Minibinder variants against a plasmid maintenance system killer protein

This site on the plasmid maintenance system killer protein from Pseudomonadota posed a problem of mixed chemistry. Along one largely helical face, a cluster of arginines gave way to aspartates, with small nonpolar residues and a few aromatic rings nearby. A binder had to accommodate both signs of charge and make up for the water it displaced from those polar groups.

The target sequence was: MIKTFKNKDLQSLWETGKSKIDSRLQQRIIRRLDTLDAASQVSDINVPGYNFHMLKGFTPNRYTVHINGPWCITFEFKDGHVYHVDLEQYH

The starting design, a minibinder of 76 residues, was: NDNRVATDAEIQAILDKMTPEQRALAKRAIEAMRANGVYLNALTVETHEDNPKMMFASILKMAKRKLGIEFRVPGQ

Predicted structure:
Amino acid sequence: MIKTFKNKDLQSLWETGKSKIDSRLQQRIIRRLDTLDAASQVSDINVPGYNFHMLKGFTPNRYTVHINGPWCITFEFKDGHVYHVDLEQYH
Amino acid sequence: NDNRVATDAEIQAILDKMTPEQRALAKRAIEAMRANGVYLNALTVETHEDNPKMMFASILKMAKRKLGIEFRVPGQ
Repeated sequence: MIKTFKNKDLQSLWETGKSKIDSRLQQRIIRRLDTLDAASQVSDINVPGYNFHMLKGFTPNRYTVHINGPWCITFEFKDGHVYHVDLEQYH
Repeated sequence: NDNRVATDAEIQAILDKMTPEQRALAKRAIEAMRANGVYLNALTVETHEDNPKMMFASILKMAKRKLGIEFRVPGQ
């Protein structure tokens, strides 16, 4: 399950369905958050089209999934739970 | 509309893809959520359409998140 967020607009979207995030991204974000919440192991997040991978240099391990264009969701995964979920631009 | 409630037909279609034990638990979770005004969205159904294990997990985790209720398969 998703336990914590680093991004408040992402948290608002997940918890209320409403957010300041660009409306063109919101459906893709919700789908990816649904996947994160449902996952029992980190490999469950390796969905076609997500470009799921581990980011180098983080302790604890941090992962990313792609949304669209430069936008990614980043997170930590431990014991079936997801922490510090963030919305980031890549590049 | 992206936020629409999943229809009974859409819900039955995902339940039919599950094992009998998963289907029974998912059905109880959906009924408990409905009794408390919580509805499964079509977007969630669409997200896990081809993955019955993930759809099952999503339903049970929604019931825990929204209602604080844990549904468990006997022996788990």

All structures and binding outcomes described here were computed by a predictive model, and none was measured.

In the starting design, binder helix 3 lay against target Q27, I30, R31 and D34, with binder E46 forming a salt bridge to R31. Helix 4 covered target M1, W14, D37, A38, A39 and D44. Each round made one or more replacements in the working design, meaning the best design so far, and was judged against it.

1. The replacement T47→E changed a helix 3 threonine that rested against target R31. Predicted affinity increased greatly, and the variant became the working design. E47 formed a salt bridge with R31, lay against target V47 and Y50, and hydrogen-bonded to Y50. The binder also shifted: its D2 paired with target R28 and its K61 settled against target D37, while the links from binder L43, T44 and E46 to target I30, D34 and R31, respectively, were lost. Glutamate probably suited the position because it was long enough to offer its carboxylate to both the arginine and the tyrosine.

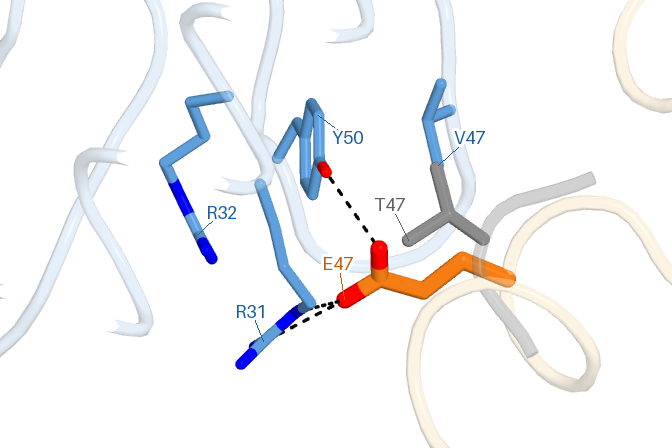
T47→E is shown with the old binder laid onto the new pose, the old side chain in gray, the new one in orange, and target R31, R32, V47 and Y50 in blue. Throughout, dashed lines are the polar contacts of just the one model drawn; only those that persist from model to model count as bonds in the text.

2. At the same position, E47→W exchanged the glutamate that engaged target R31, V47 and Y50 for a large aromatic residue. Predicted affinity decreased sharply, so E47 stayed. The variant could not be placed reliably on the target. Although tryptophan can stack against arginine and tyrosine, it apparently could not substitute for the negative charge, or was too bulky to fit.

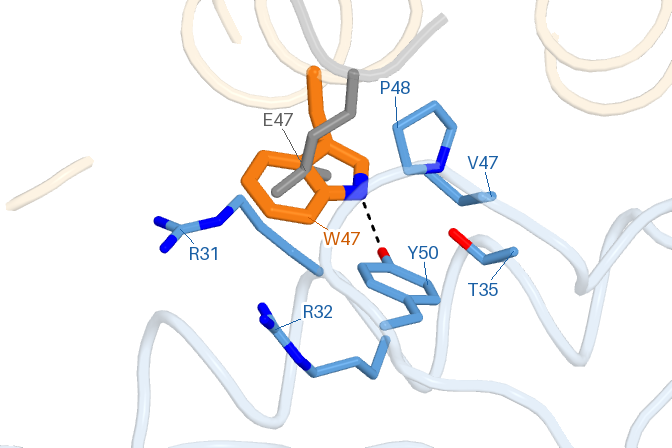
E47→W is shown among target R31, R32, T35, V47, P48 and Y50.

3. In helix 4, M54→Q replaced a methionine nestled against target A38, A39 and D44. The result was a large decrease in predicted affinity, and methionine was retained. No dependable bound structure emerged. Glutamine has a similar reach, but its amide needs hydrogen-bond partners that alanine side chains cannot supply, which suggested a preference for nonpolar contact here.

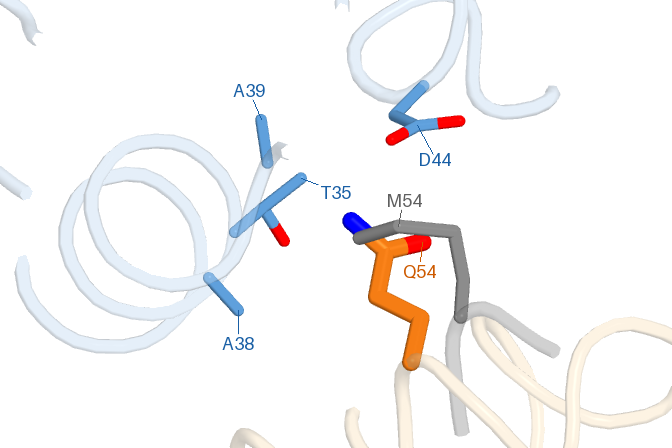
M54→Q appears beside target T35, A38, A39 and D44.

4. K61→Y put a tyrosine where a helix 4 lysine lay across target D37 and A38. Predicted affinity fell steeply, and the working design kept K61. With the binding arrangement uncertain, there were no new contacts to inspect. A rigid ring may have fitted poorly where a flexible chain had lain, and it also removed a positive charge near the aspartate.

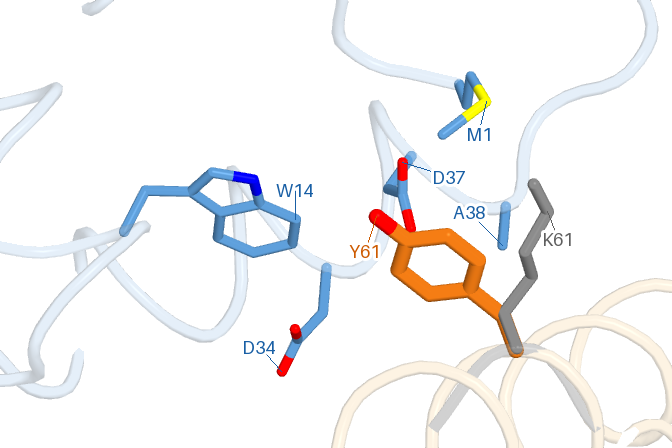
K61→Y is shown with the variant laid onto the earlier design's pose, near target M1, W14, D34, D37 and A38.

5. H48→V altered a helix 3 histidine that only grazed target T35 and V47. This brought a large decrease in predicted affinity and was not carried forward. The modelled complex was unreliable, and the histidine's faint contacts did not explain so large an effect. Valine's lack of polar groups or its poorer fit to a helix may have contributed.

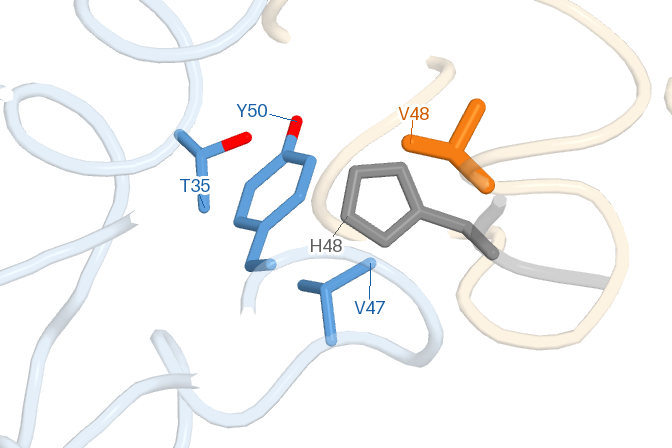
H48→V is drawn with target T35, V47 and Y50.

6. L43→Q and R65→K were made together. The leucine, in helix 3, touched target R31, while the arginine, in helix 4, leaned on target W14 and hydrogen-bonded to its backbone. Predicted affinity was essentially unchanged, and the working design stood. Q43 and K65 reproduced the old contacts, and salt bridges appeared from binder D2 to target R31 and from binder K61 to target D37. Both positions seemed to accept these flexible substitutes, although the added ion pairs brought no net gain.

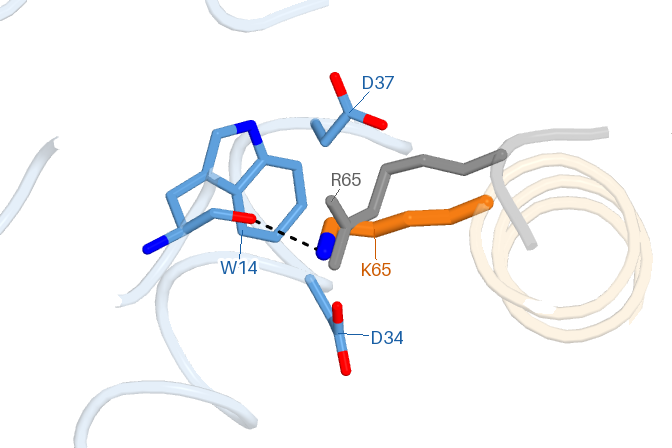
R65→K is shown near target W14, D34 and D37.

7. N3→E changed a loop asparagine that brushed target Q27, and L43→F enlarged the leucine beside target R31. Predicted affinity decreased, and neither replacement was kept. E3 met Q27 and formed a salt bridge with R31, F43 still touched R31, and binder K61 lost its packing against target D37. The ring may have disturbed the binder's seating, or another acid near R31 may have been redundant, but the two effects were not separated.

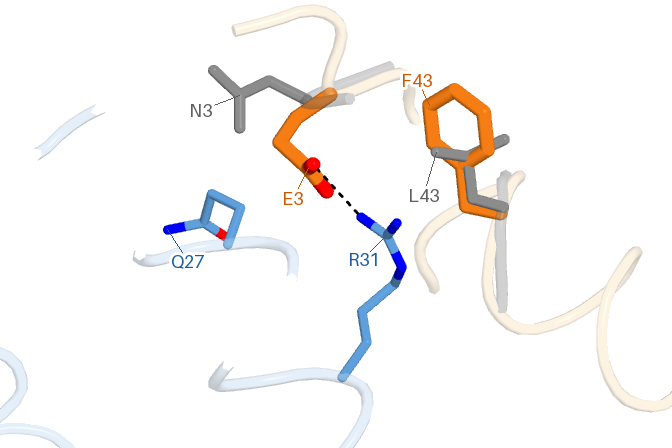
N3→E and L43→F appear with target Q27 and R31.

8. This round combined D2→W, at a loop aspartate salt-bridged to target R28, with K53→Y, at a helix 4 lysine on the fringe of target S40, Q41 and D44. A steep decrease in predicted affinity followed, and both were set aside. The prediction gave no trustworthy placement. Loss of the charge pair with R28 was a plausible cause, though the tyrosine could also have been responsible.

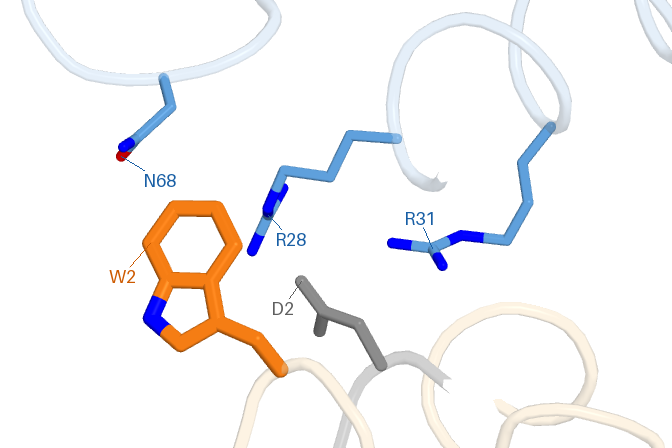
D2→W is drawn with target R28, R31 and N68.

9. L43→D placed an acid where leucine touched target R31, while R65→A shortened the arginine that contacted target W14 and its backbone. Predicted affinity decreased greatly, leaving the working design as it was. No new contacts could be assigned with confidence. Alanine presumably could not reach W14 as arginine and lysine had, and aspartate tends to destabilize helices, so either could have done the damage.

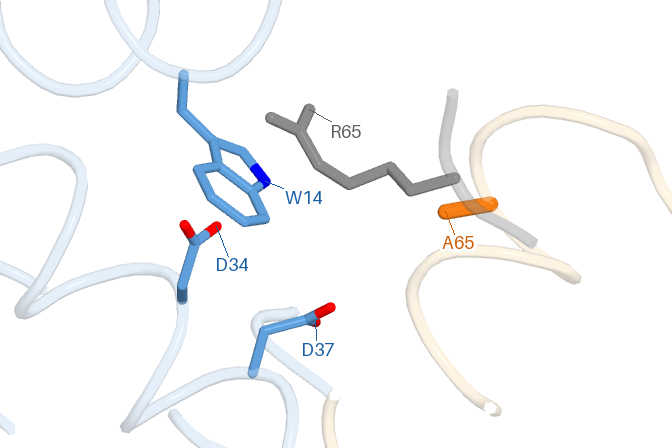
R65→A is shown beside target W14, D34 and D37.

10. N41→Q lengthened a loop residue lying against target R31, and K53→V replaced the lysine that skimmed target S40, Q41 and D44. The pair sharply decreased predicted affinity and was dropped. The binder's position on the target was left in doubt. The longer amide may have fitted poorly beside R31, or the branched valine may have unsettled helix 4.

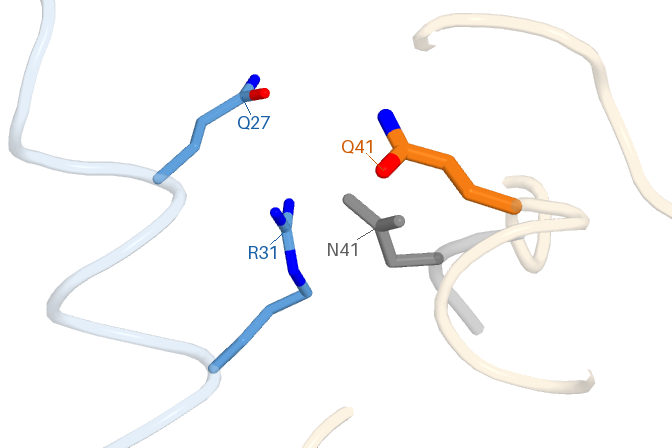
N41→Q appears near target Q27 and R31.

11. N3→D and H48→L changed two residues in marginal contact, the asparagine with target Q27 and the histidine with target T35 and V47. Predicted affinity dropped far below that of the working design, which was retained. No convincing complex was obtained. Leucine favors helices, so this result and round 5 together hinted that histidine's shape or polarity mattered at position 48, although D3 could have shared the blame.

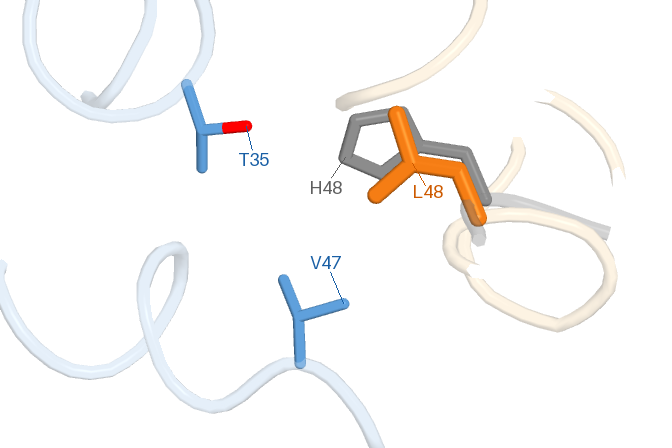
H48→L is drawn with target T35 and V47.

12. N3→H replaced the asparagine at the edge of target Q27, and M62→I replaced a helix 4 methionine that had no consistent target contact. Predicted affinity increased, and both entered the working design. H3 now rested against Q27, and I62 against target D34. Each seemed to add close packing where there had been little, without much change in charge, but neither could be credited alone.

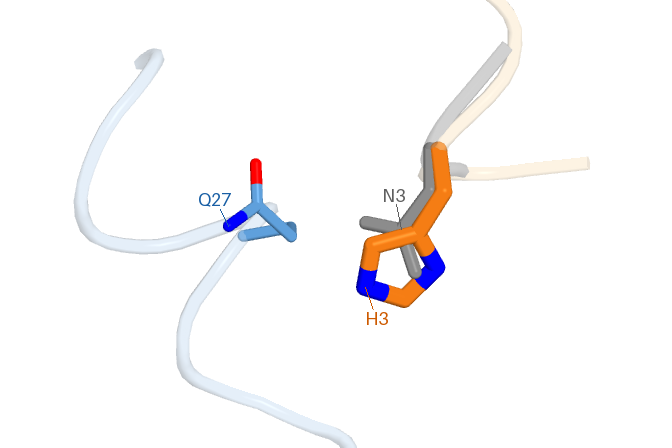
N3→H is shown beside target Q27.

13. I14→V trimmed a helix 1 residue with no lasting contact to the target, and M54→A trimmed the methionine on target A38, A39 and D44. There was a large decrease in predicted affinity, and neither was adopted. The variant had no well-defined binding position. Read alongside round 3, this suggested that position 54 needed length as well as nonpolar character, though V14 might also have loosened the binder's fold.

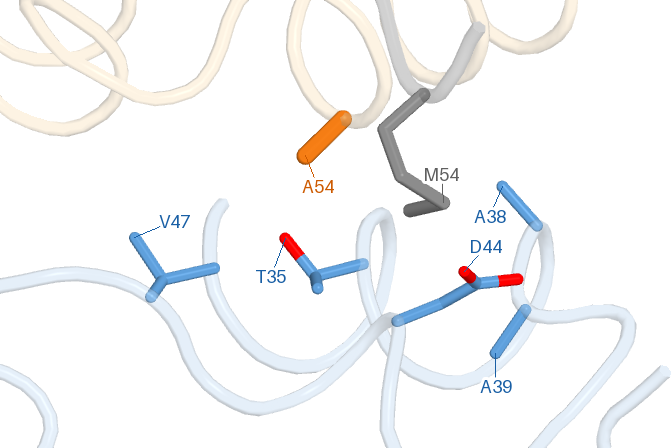
M54→A appears among target T35, A38, A39, D44 and V47.

14. L43→G removed the side chain lying against target R31, and E70→D shortened a loop residue that did not regularly touch the target. The pair increased predicted affinity and was carried forward. G43 scarcely reached R31 and D70 remained out of contact, but binder E47 gained a salt bridge to target R32, and binder H48 settled onto target T35. Removing the leucine may have let helix 3 sit closer, although an indirect contribution from D70 could not be excluded.

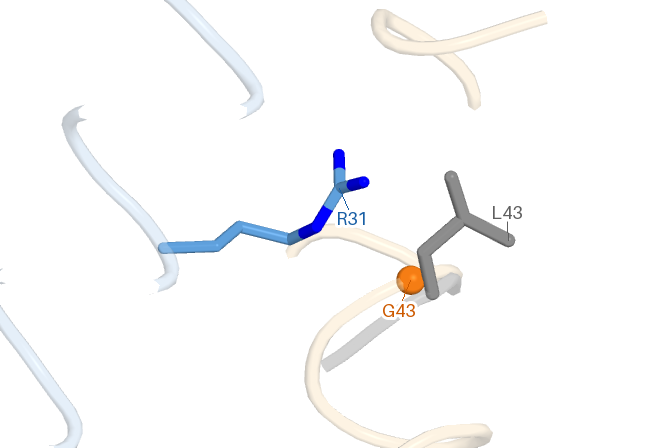
L43→G is drawn with target R31.

15. D2→E lengthened the aspartate that by then paired with target R28 and R31, and G43→L restored leucine where glycine hardly met R31. Predicted affinity held about level, so D2 and G43 stayed. E2 kept the salt bridges and also reached target Q27. L43 touched R31 again, while binder N41 lost its packing on R31, and the E47 and H48 contacts gained in round 14 disappeared. That was consistent with leucine holding helix 3 away, but the level outcome meant either that E2 compensated or that glycine itself offered little.

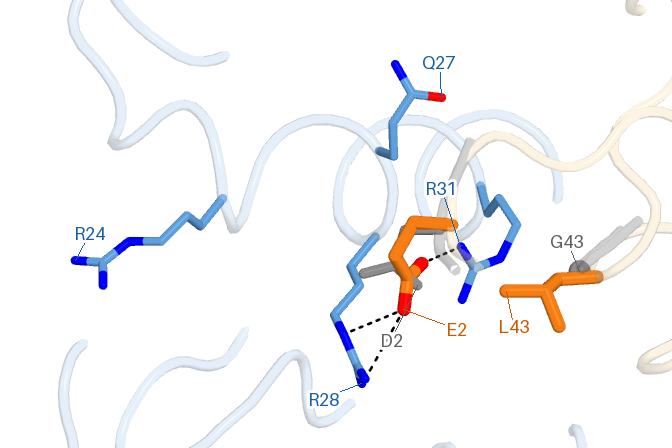
D2→E and G43→L are shown with target R24, Q27, R28 and R31.

16. H3→N reverted the histidine on target Q27, and N41→Y replaced an asparagine that both touched and hydrogen-bonded to target R31. Predicted affinity decreased greatly, and the working design was unchanged. N3 stayed against Q27 and hydrogen-bonded to R31, whereas Y41 lay on Q27 instead of R31. Binder D2 moved its packing from target R28 to R31, gaining a backbone hydrogen bond, and binder H48 lost its packing on target T35. As in round 10, a larger residue at 41 may have disrupted the arrangement around R31, though losing H3 may also have counted.

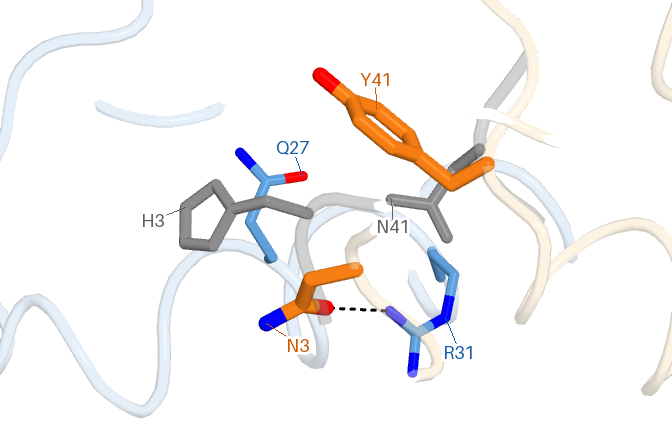
N41→Y and H3→N appear beside target Q27 and R31.

17. K61→Q exchanged the lysine on target D37 and A38 for a neutral amide. No appreciable change in predicted affinity resulted, and lysine remained in the working design. Q61 preserved the packing and hydrogen-bonded to D37. A positive charge therefore seemed dispensable here, given a flexible side chain with a polar tip.

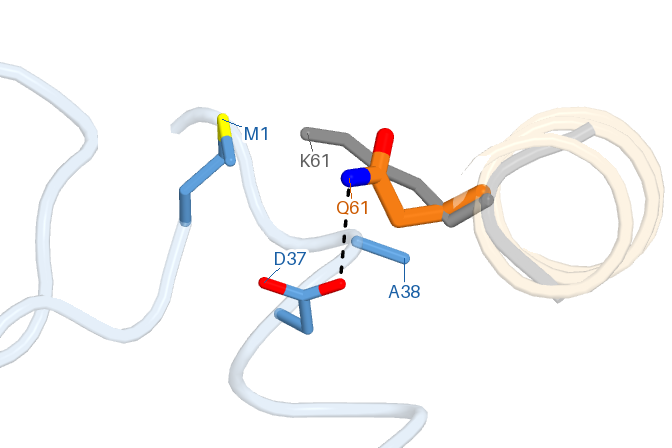
K61→Q is drawn with target M1, D37 and A38.

18. K53→F and K61→L made two helix 4 lysines hydrophobic, the first by then lacking regular target contact and the second lying on target D37 and A38. Predicted affinity decreased steeply, and both lysines were kept. No reliable binding geometry was found. Leucine may have covered D37 without offering it a hydrogen bond, which would fit the tolerance for glutamine. However, every variant altered at position 53 also fared badly, always with a second replacement, so the cause remained open.

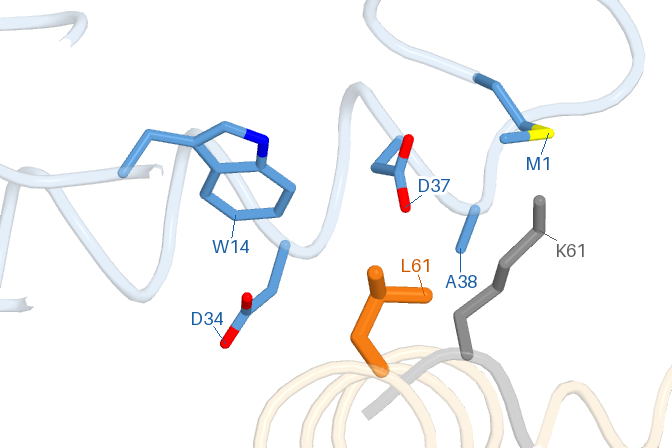
K61→L is shown among target M1, W14, D34, D37 and A38.

The best design overall came from round 14 and carried N3→H, L43→G, T47→E, M62→I and E70→D. Its predicted affinity was far higher than that of the starting design, and its interface was modelled with confidence.

Its sequence was: NDHRVATDAEIQAILDKMTPEQRALAKRAIEAMRANGVYLNAGTVEEHEDNPKMMFASILKIAKRKLGIDFRVPGQ

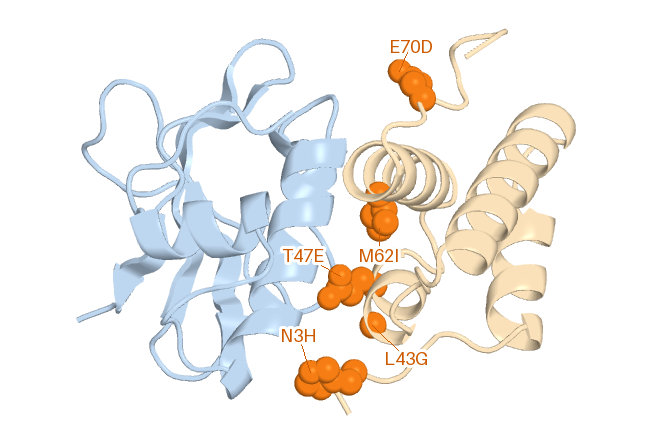
The whole final complex is shown with the target in pale blue, the binder in pale orange, and the side chains that differ from the start as orange spheres.

On the target's arginine-rich side, the predictions favored well-placed acids. The clearest case was glutamate at binder position 47, which engaged target R31, R32, V47 and Y50. Aspartate or glutamate at binder position 2 paired with target R28 and R31. Around these, the favored binder residues were polar: H3 on target Q27, N41 hydrogen-bonded to target R31, and H48 hydrogen-bonded to target T35. Binder position 43 appeared to need no side chain, although leucine and glutamine were tolerated.

Along binder helix 4, the predictions favored a long nonpolar methionine at 54 against target A38, A39 and D44, and a flexible polar lysine or glutamine at 61 over target D37 and A38. They also supported isoleucine at 62 beside target D34, and a long basic residue at 65 against target W14, where the final arginine formed a salt bridge with D34 as well.

Single replacements argued against aromatic residues at binder positions 47 and 61, glutamine at 54 and valine at 48. Paired replacements argued, less certainly, against removing the acid at 2, enlarging 41, placing phenylalanine or aspartate at 43, putting leucine at 48 or 61, making 53 hydrophobic, or cutting 54 or 65 back to alanine. Extra salt bridges did not reliably increase predicted affinity, so charge appeared to help only when the surrounding side chains also fitted.